Scientist: The target is a SAM-dependent methyltransferase from Nocardia, or possibly one domain of it: MTHLAKLTCCPISQGGEGRNNSVKRSAEVLYQAAYRTGFTPWDTGRPPDELVTLTEGHRALPPGRALDLGCGTGTNTIYLSRCGWQTTGVDLAASAITKARRRAAAAGVEPALVQGDATRLVELGLGDGFELILDLGCYHSLYPETLRENYAHSVTAVAAPGATLLLFGFLPGRLSAHRITATELQARFPDWELLDQSRGKNWLPTEAFRLRRRSLNQETCVDRIS

The starting nanobody, numbered sequentially along its chain, is: QVQLQESGGGLVQPGGSLRLSCAASGSVSSIFRMGWYRQPPGKQREWVATIFSDGSARYADSVKGRFAISRDNAKNTVYLQMNDLKPEDTAVYYCNARLRTGNSWGQGTQVTVSS

Computed backbone of the complex, before any changes:
């Protein structure tokens, strides 16, 4: 079984290195059923502290276009919209998107909420120029290296120069044998600079990575952490 | 390079209106979006409104329904119409533009709402 955060945000994994294709299809069915029935213990209902640091206070990034990859029922999509971001949320689970739309309406915000595949963002017709991209475990759940490459190309294609990618992975434990490393992200995202890496302590232990899209002939964006 | 020049600030009574202008010059074709921020006395700068290249707009909760942001593309100017002004709207108002290389800021214009 893939990790719970992987289940909330990821496209169907292809091909079987270390994981069984029939298990992953069953996990996706269970993921869809969880949203249909409302049993989603992985959804904490709160934005992570690392996101709050980027969006609130003196050093907050100026609001622009934001992309929430694996948005689930929209907790972070709605949060970003209330912070003034023009937000698009993407999730493979139709039931999660249906719930997210209801929650957004109740919160008085109008994000774009799209059922879709994060490894093929250009084909979703979302536009480009995204300045903040959030990934809560979606990249981590992609098992064939080709899907991770497709994700990296896809995200880079829709990002603005100087954009921030805030990417979460799970620490090794009962739910994951594999850790996302700084070395892997640097190699796979060559058009991005790794700015920092922090470790959170939750009931699901995670690690956050903050990357910035490089700009040609320019220093990196001056809105660091802010 | 983009330069931003704000105007339209002043003193107004509660319930009154003001219209702020922000004229952009220089490499204006590189602007993704423009917006308004404000800094109340003794407080940190806070976001007020943004207008995106597609004409859509977003507002902070504290100003929704009272403020309207708009754009005149021929003049490269963004406006903030501020209605039903309250004492808590007192601040220096800054124009912001997002470019590929980062953010550009104006020098600010003072708005004072006082009886």
């Amino acid at each position: 079984m893939t990790h719970l955060a992987k289940l909330t945000c990821c496209p169907i994994s292809q091909g079987g290195e270390g994981r069984n294709n029939s298990v992953k299809r069953s996990a996706e069915v269970l993921y869809q059923a969880a949203y249909r029935t409302g049993f989603t213990p992985w959804d904490t209902g709160r934005p992570p502290d690392e996101l709050v640091t980027l969006t609130e206070g003196h050093r907050a990034l100026p609001p622009g276009r934001a992309l929430d990859l694996g948005c689930g029922t929209g907790t972070n999509t709605i949060y970003l919209s209330r912070c003034g971001w023009q937000t698009t949320g993407v999730d493979l689970a139709a039931s999660a998107i249906t719930k997210a739309r209801r929650r957004a309406a109740a919160a008085g915000v109008e994000p774009a909420l799209v059922q879709g595949d994060a490894t093929r963002l250009v084909e979703l017709g979302l536009g480009d120029g995204f300045e903040l991209i959030l990934d809560l475990g979606c990249y981590h759940s992609l098992y064939p290296e080709t899907l991770r490459e497709n994700y990296a190309h896809s995200v880079t294609a829709v990002a603005a120069p100087g954009a921030t990618l805030l990417l979460f992975g799970f620490l090794p434990g009962r739910l994951s044998a594999h850790r996302i490393t700084a070395t892997e992200l640097q190699a796979r995202f060559p058009d991005w600079e790794l700015l920092d890496q922090s470790r959170g302590k939750n009931w699901l232990p995670t690690e956050a990575f903050r990357l910035r899209r490089r700009s040609l002939n320019q220093e990196t964006c001056v809105d660091r952490i802010s | 390079q983009v330069q931003l020049q704000e105007s339209g600030g002043g003193l107004v009574q509660p319930g009154g209106s003001l219209r702020l202008s922000c004229a952009a010059s220089g490499s204006v074709s590189s602007i993704f979006r423009m917006g308004w921020y404000r800094q109340p006395p003794g407080k940190q700068r806070e976001w007020v409104a943004t207008i995106f290249s597609d004409g859509s707009a977003r507002y902070a909760d504290s100003v929704k329904g009272r403020f309207a942001i708009s754009r005149d593309n021929a003049k490269n100017t963004v406006y903030l119409q501020m209605n039903d002004l309250k004492p808590e709207d007192t601040a220096v108002y800054y124009c912001n533009a997002r470019l590929r290389t980062g953010n550009s800021w104006g020098q600010g214009t003072q708005v004072t709402v006082s009886s």

Colleague: Every structure and binding outcome here is a computed prediction, with no measured affinity behind it.

Scientist: What happens with F32L+R33H, in the nanobody's CDR1?

Colleague: The pair is predicted to impair binding, so the starting design remains the baseline. Before the change, Phe32 only grazes the target's Ala160. Arg33 does much more: it lies against the target's Pro62, Pro63 and Gly64, hydrogen bonds to the backbone of the prolines, and forms a salt bridge with Glu131. The mutant has no reliable placement on the target. Histidine is shorter than arginine and mostly uncharged, so I suspect position 33, though this design cannot separate the mutations.

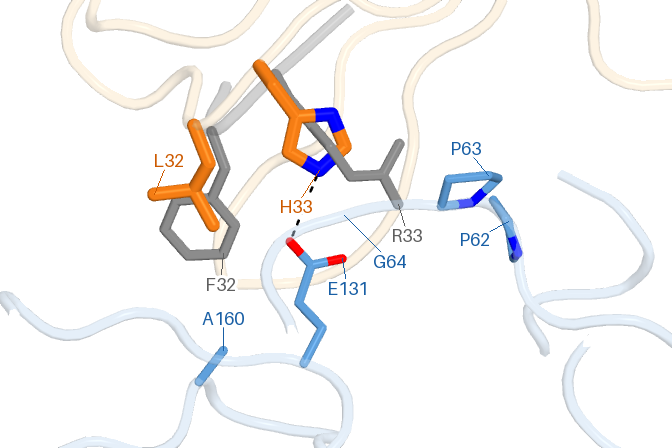
F32L+R33H near the target's Pro62, Pro63, Gly64, Glu131 and Ala160, with old side chains in gray, new ones in orange and target residues in blue. Here and below, any dashes link polar atoms that lie close in one sampled model; some don't hold up in repeat predictions, and the text doesn't count them.

Scientist: How about L99G, in CDR3?

Colleague: That design is predicted to bind more tightly and becomes the baseline. Leu99 has no consistent contact, and Gly99 just brushes the target's Pro161. The larger changes are elsewhere. The nanobody's Phe32 now rests on the target's Gly129, and its Arg100 forms a salt bridge with Asp128. In exchange, Arg33 lets go of the target's Pro62, and framework Gln44 loses its hydrogen bond to the backbone of the target's His58. Glycine may give the loop freedom to settle differently.

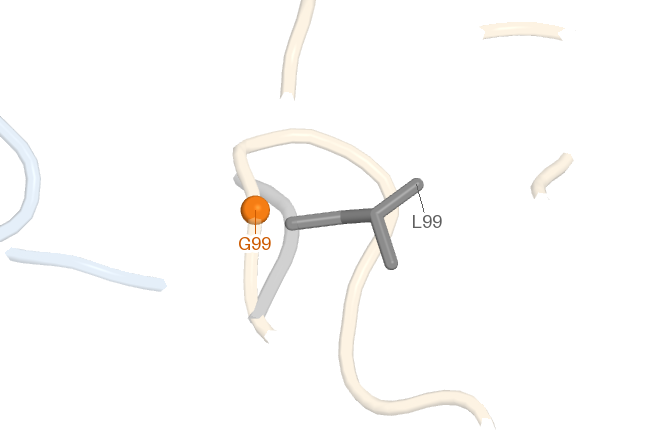
A close-up of L99G in the nanobody.

Scientist: With Gly99 in place, what does F52N+R58S do in CDR2?

Colleague: The predicted effect is strongly negative. In the baseline, Phe52 covers the target's Gly64, Arg65 and Gln86, while Arg58 leans on Gly84. With asparagine and serine there, no dependable binding arrangement emerges. A target glycine leaves its backbone exposed, which suits a flat aromatic ring, and a small amide probably cannot cover the same area. The shortening at position 58 may contribute too.

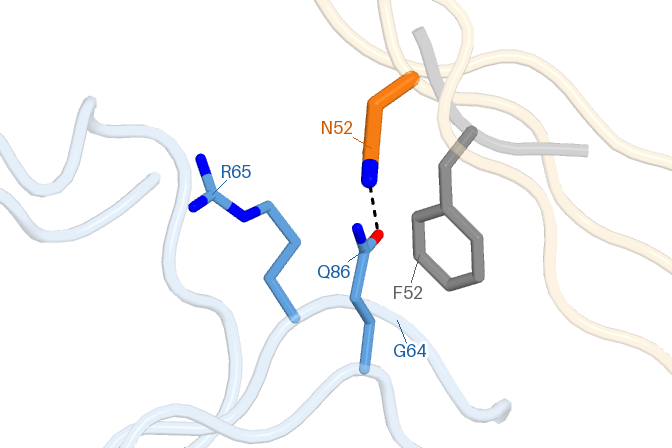
F52N beside the target's Gly64, Arg65 and Gln86.

Scientist: And F52T+S56H, in the same loop?

Colleague: It is predicted to bind much more weakly than the baseline. The ring of Phe52 is gone again, and so is the Ser56 hydroxyl that hydrogen bonds to the target's Gln86. Threonine offers little packing surface, and histidine may be too large to bond from where serine does. These are inferences from the old contacts, since the mutant's position is uncertain.

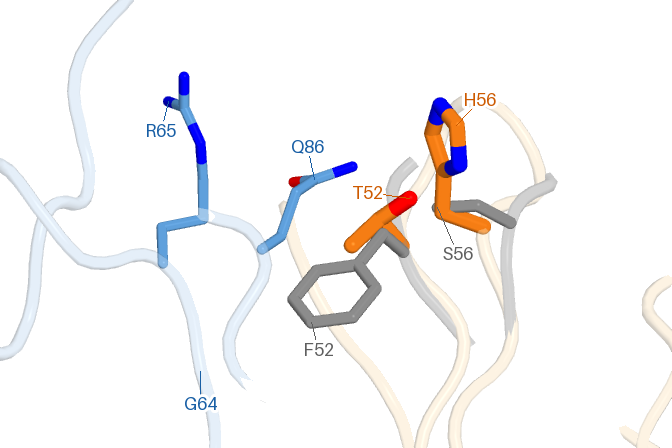
F52T+S56H with the target's Gly64, Arg65 and Gln86.

Scientist: R33M+R100L swaps arginines in CDR1 and CDR3 for hydrophobic residues. How does it fare?

Colleague: It is expected to hurt badly. In the baseline, Arg33 packs against the target's Gly64 and pairs with Glu131, while Arg100 pairs with Asp128. Methionine and leucine keep some hydrocarbon bulk but cannot form salt bridges, and the complex is no longer modelled convincingly. Losing charge opposite these acidic residues is a plausible cause, though I can't say from this pair which arginine matters.

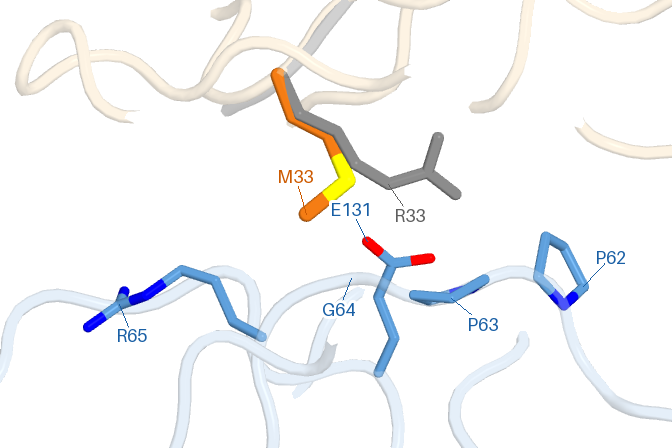
R33M near the target's Pro62, Pro63, Gly64, Arg65 and Glu131.

Scientist: What about D54L alone, in CDR2?

Colleague: That mutation is predicted to be highly deleterious. The baseline's Asp54 hydrogen bonds to Gln86, on a strand of the target. Leucine is similar in size and branching, but its side chain cannot accept a hydrogen bond, and the design finds no well-defined fit. As this is the only change, position 54 clearly matters to the prediction, probably through that bond and perhaps through the shape of the loop.

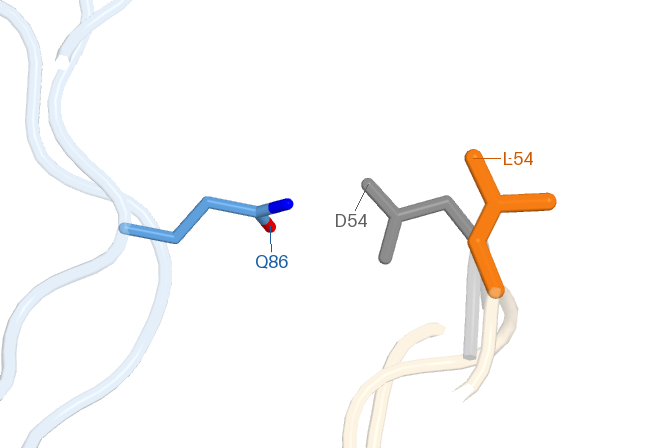
D54L next to the target's Gln86.

Scientist: What comes of adding aromatic rings with T50Y+G99F?

Colleague: Together they are predicted to impair binding severely. Thr50, in CDR2, makes only slight contact with the target's Pro63, as Gly99 does with Pro161. With the rings present, the nanobody cannot be placed with confidence. A light contact need not mean spare room: tyrosine may crowd Pro63, and phenylalanine may undo the freedom that glycine gives CDR3.

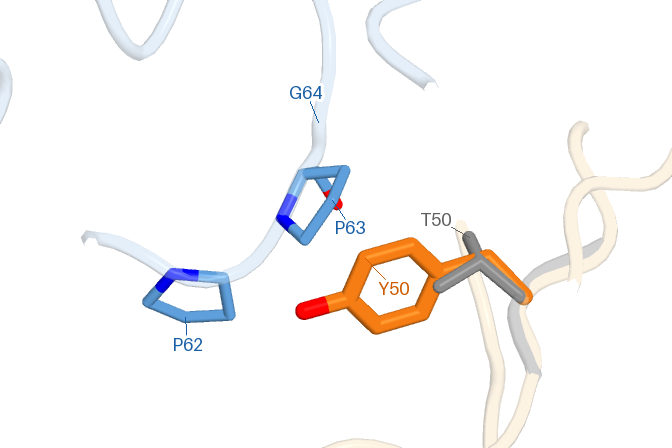
T50Y by the target's Pro62, Pro63 and Gly64.

Scientist: How does F32L+R100G, in CDR1 and CDR3, compare with the baseline?

Colleague: It is predicted to improve binding, and both mutations join Gly99 in the new baseline. Phe32 packs against the target's Gly129 and Ala160, whereas Leu32 only skims Ala160. Arg100's salt bridge to Asp128 disappears, leaving Gly100 in faint contact with Pro161. Meanwhile the nanobody shifts, so that its Arg33 regains the target's Pro62 and its framework Trp47 reaches Cys83.

The local losses don't explain the gain, which may come from that repositioning, and neither mutation can be credited alone. Still, Leu32 is evidently tolerated and the Asp128 bridge dispensable here. That points toward the loss of Arg33 as the problem in both earlier designs that replace it.

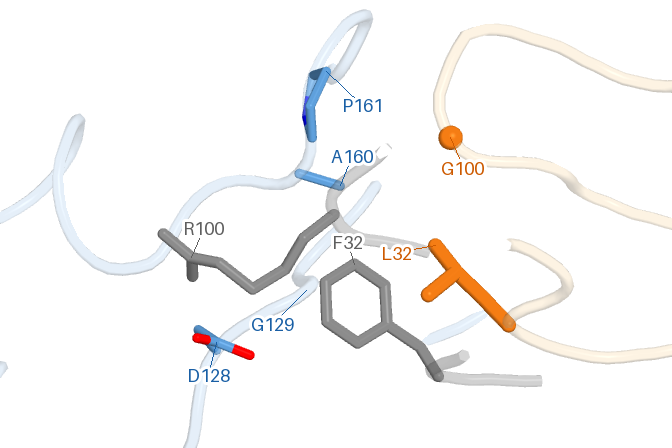
F32L+R100G with the target's Asp128, Gly129, Ala160 and Pro161.

Scientist: What does N103V do, further along CDR3?

Colleague: The predicted effect is negative, so Asn103 stays. Asparagine rests against the target's Pro62, while valine keeps no steady contact. A hydrophobic residue might seem a natural partner for proline, but valine branches close to the backbone and may lack the reach or shape to meet it.

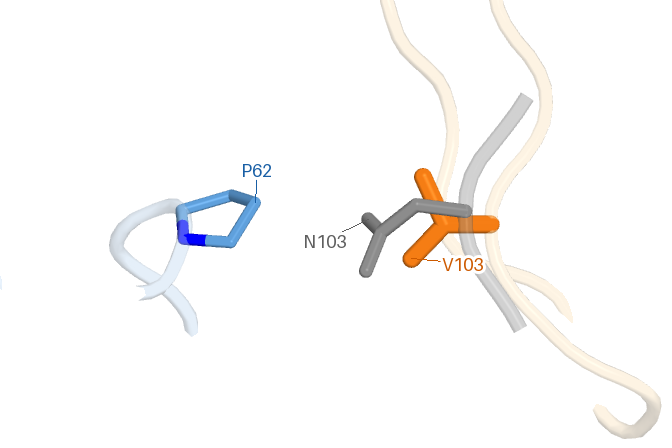
N103V near the target's Pro62.

Scientist: And R58N+N103D, in CDR2 and CDR3?

Colleague: This design is predicted to bind far more tightly and takes over as the baseline. Arg58 simply lies against the target's Gly84. Asn58 keeps that packing and adds a hydrogen bond to the Gly84 backbone, a good use of a short amide. Asp103, shaped much like asparagine, stays against the target's Pro62. Elsewhere, the nanobody's Arg33 stops packing against Pro63, and its Trp47 leaves Cys83. The new hydrogen bond is the most visible explanation, but the pair also makes the nanobody more negative, and either mutation could contribute.

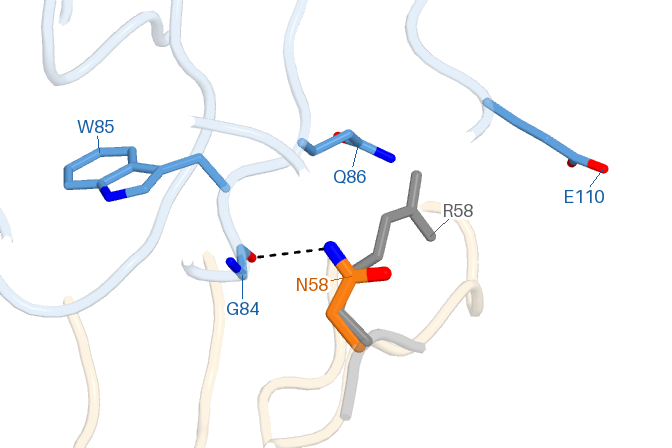
R58N among the target's Gly84, Trp85, Gln86 and Glu110.

Scientist: From that baseline, what is the outcome of T50F+D54S in CDR2?

Colleague: Those mutations are expected to hurt a great deal, and no credible complex results. Phenylalanine puts a ring where Thr50 only just meets the target's Pro63. Serine is polar, but it is uncharged and shorter than Asp54, so it may miss the hydrogen bond to the target's Gln86. Earlier designs give grounds to suspect both changes.

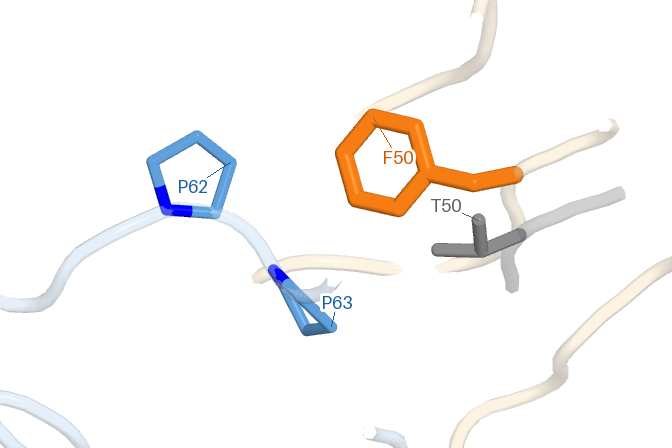
T50F alongside the target's Pro62 and Pro63.

Scientist: What about F52R+G102S, in CDR2 and CDR3?

Colleague: The pair is predicted to be strongly deleterious, with no settled placement. Phe52 sits on the target's Gly64 and Gln86 in the baseline. Arginine is large, but it is flexible and would bring a positive charge near the target's Arg65. Gly102 has no regular contact, although serine could alter the loop's shape. The lost ring is the likelier cause, given the other designs that replace it.

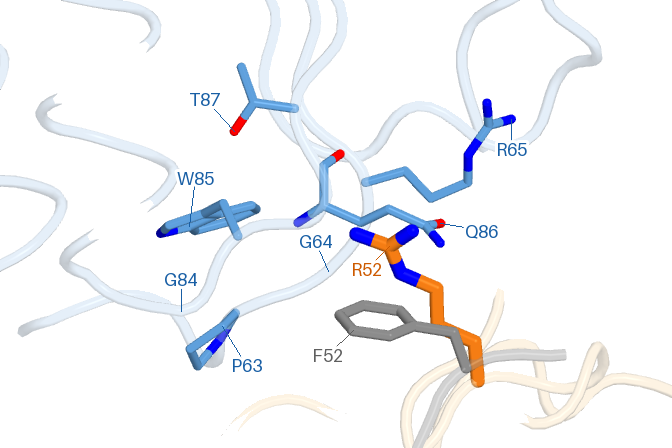
F52R with the target's Pro63, Gly64, Arg65, Gly84, Trp85, Gln86 and Thr87.

Scientist: What happens with N58G by itself?

Colleague: Binding is predicted to be much weaker. Asn58 both packs against the target's Gly84 and hydrogen bonds to its backbone, whereas Gly58 has no lasting contact. This isolates the asparagine as important to the baseline, though it doesn't tell us whether the bond, the packing or a less flexible backbone counts most.

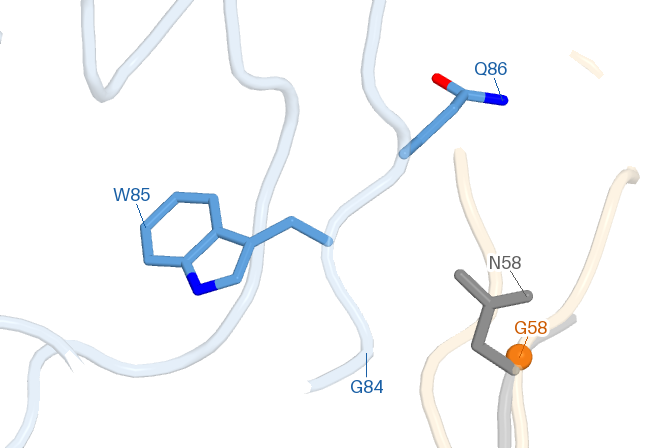
N58G near the target's Gly84, Trp85 and Gln86.

Scientist: And F52R+N58F, which removes one CDR2 ring and introduces another?

Colleague: The predicted effect is again strongly negative. The design gives up Phe52's cover of the target's Gly64 and Gln86, along with Asn58's hydrogen bond to Gly84. Phenylalanine at 58 has no side-chain group to make that bond, and there is no trustworthy arrangement to suggest that its ring compensates.

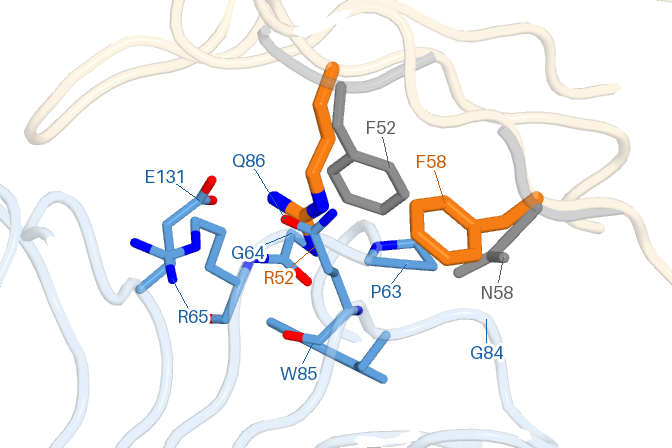
F52R+N58F amid the target's Pro63, Gly64, Arg65, Gly84, Trp85, Gln86 and Glu131.

Scientist: How does T50L+N58Y, also in CDR2, turn out?

Colleague: It is predicted to impair binding heavily, and the nanobody's position becomes uncertain. Leucine enlarges Thr50, which lies lightly on the target's Pro63. Tyrosine can hydrogen bond, but its hydroxyl sits much further out than the amide of Asn58 and probably overshoots the target's Gly84. Either change could be responsible.

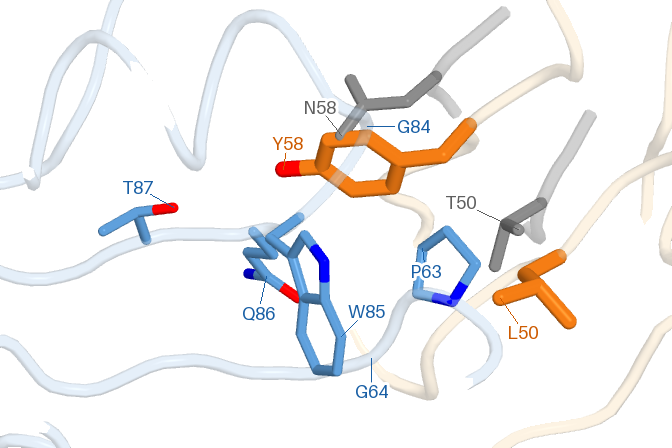
T50L+N58Y with the target's Pro63, Gly64, Gly84, Trp85, Gln86 and Thr87.

Scientist: Which design is best overall?

Colleague: The one carrying F32L+R58N+L99G+R100G+N103D. It is predicted to bind far more tightly than the start, with a confidently modelled interface. Its sequence is: QVQLQESGGGLVQPGGSLRLSCAASGSVSSILRMGWYRQPPGKQREWVATIFSDGSANYADSVKGRFAISRDNAKNTVYLQMNDLKPEDTAVYYCNARGGTGDSWGQGTQVTVSS

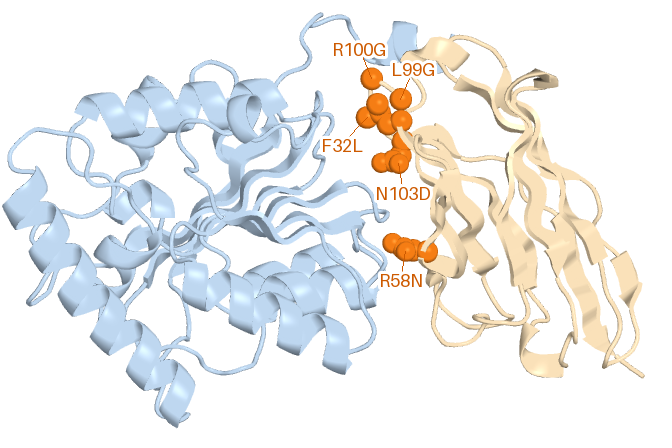
The whole final complex, with the target in pale blue, the nanobody in pale orange and the side chains that differ from the start as orange spheres.

Scientist: So what does this target want from a binder?

Colleague: The predictions favor close packing over the target's loop from Pro62 to Gly64, surrounded by well-placed polar groups. On the nanobody, that means an aromatic Phe52 over Gly64 and Gln86, and a long, positive Arg33 that bonds to the Pro63 backbone and pairs with Glu131. Short polar side chains suit the neighboring patch, with Asp54 and Ser56 bonding to the target's Gln86 and Asn58 to the backbone of Gly84. Position 103 does well with aspartate or asparagine against the target's Pro62, and glycines suit 99 and 100.

Other nanobody contacts are never varied. Arg98 pairs with the target's Glu131 and bonds to the Pro161 backbone, while framework Tyr37 rests on Pro62, Gln44 on His58, and Trp47 on Pro63 and Gly84.

The predictions argue against leucine at 54, glycine at 58 and valine at 103, each seen alone. They also disfavor replacing Arg33 or Phe52, enlarging Thr50, or putting a ring at 58, although that evidence comes only from paired mutations.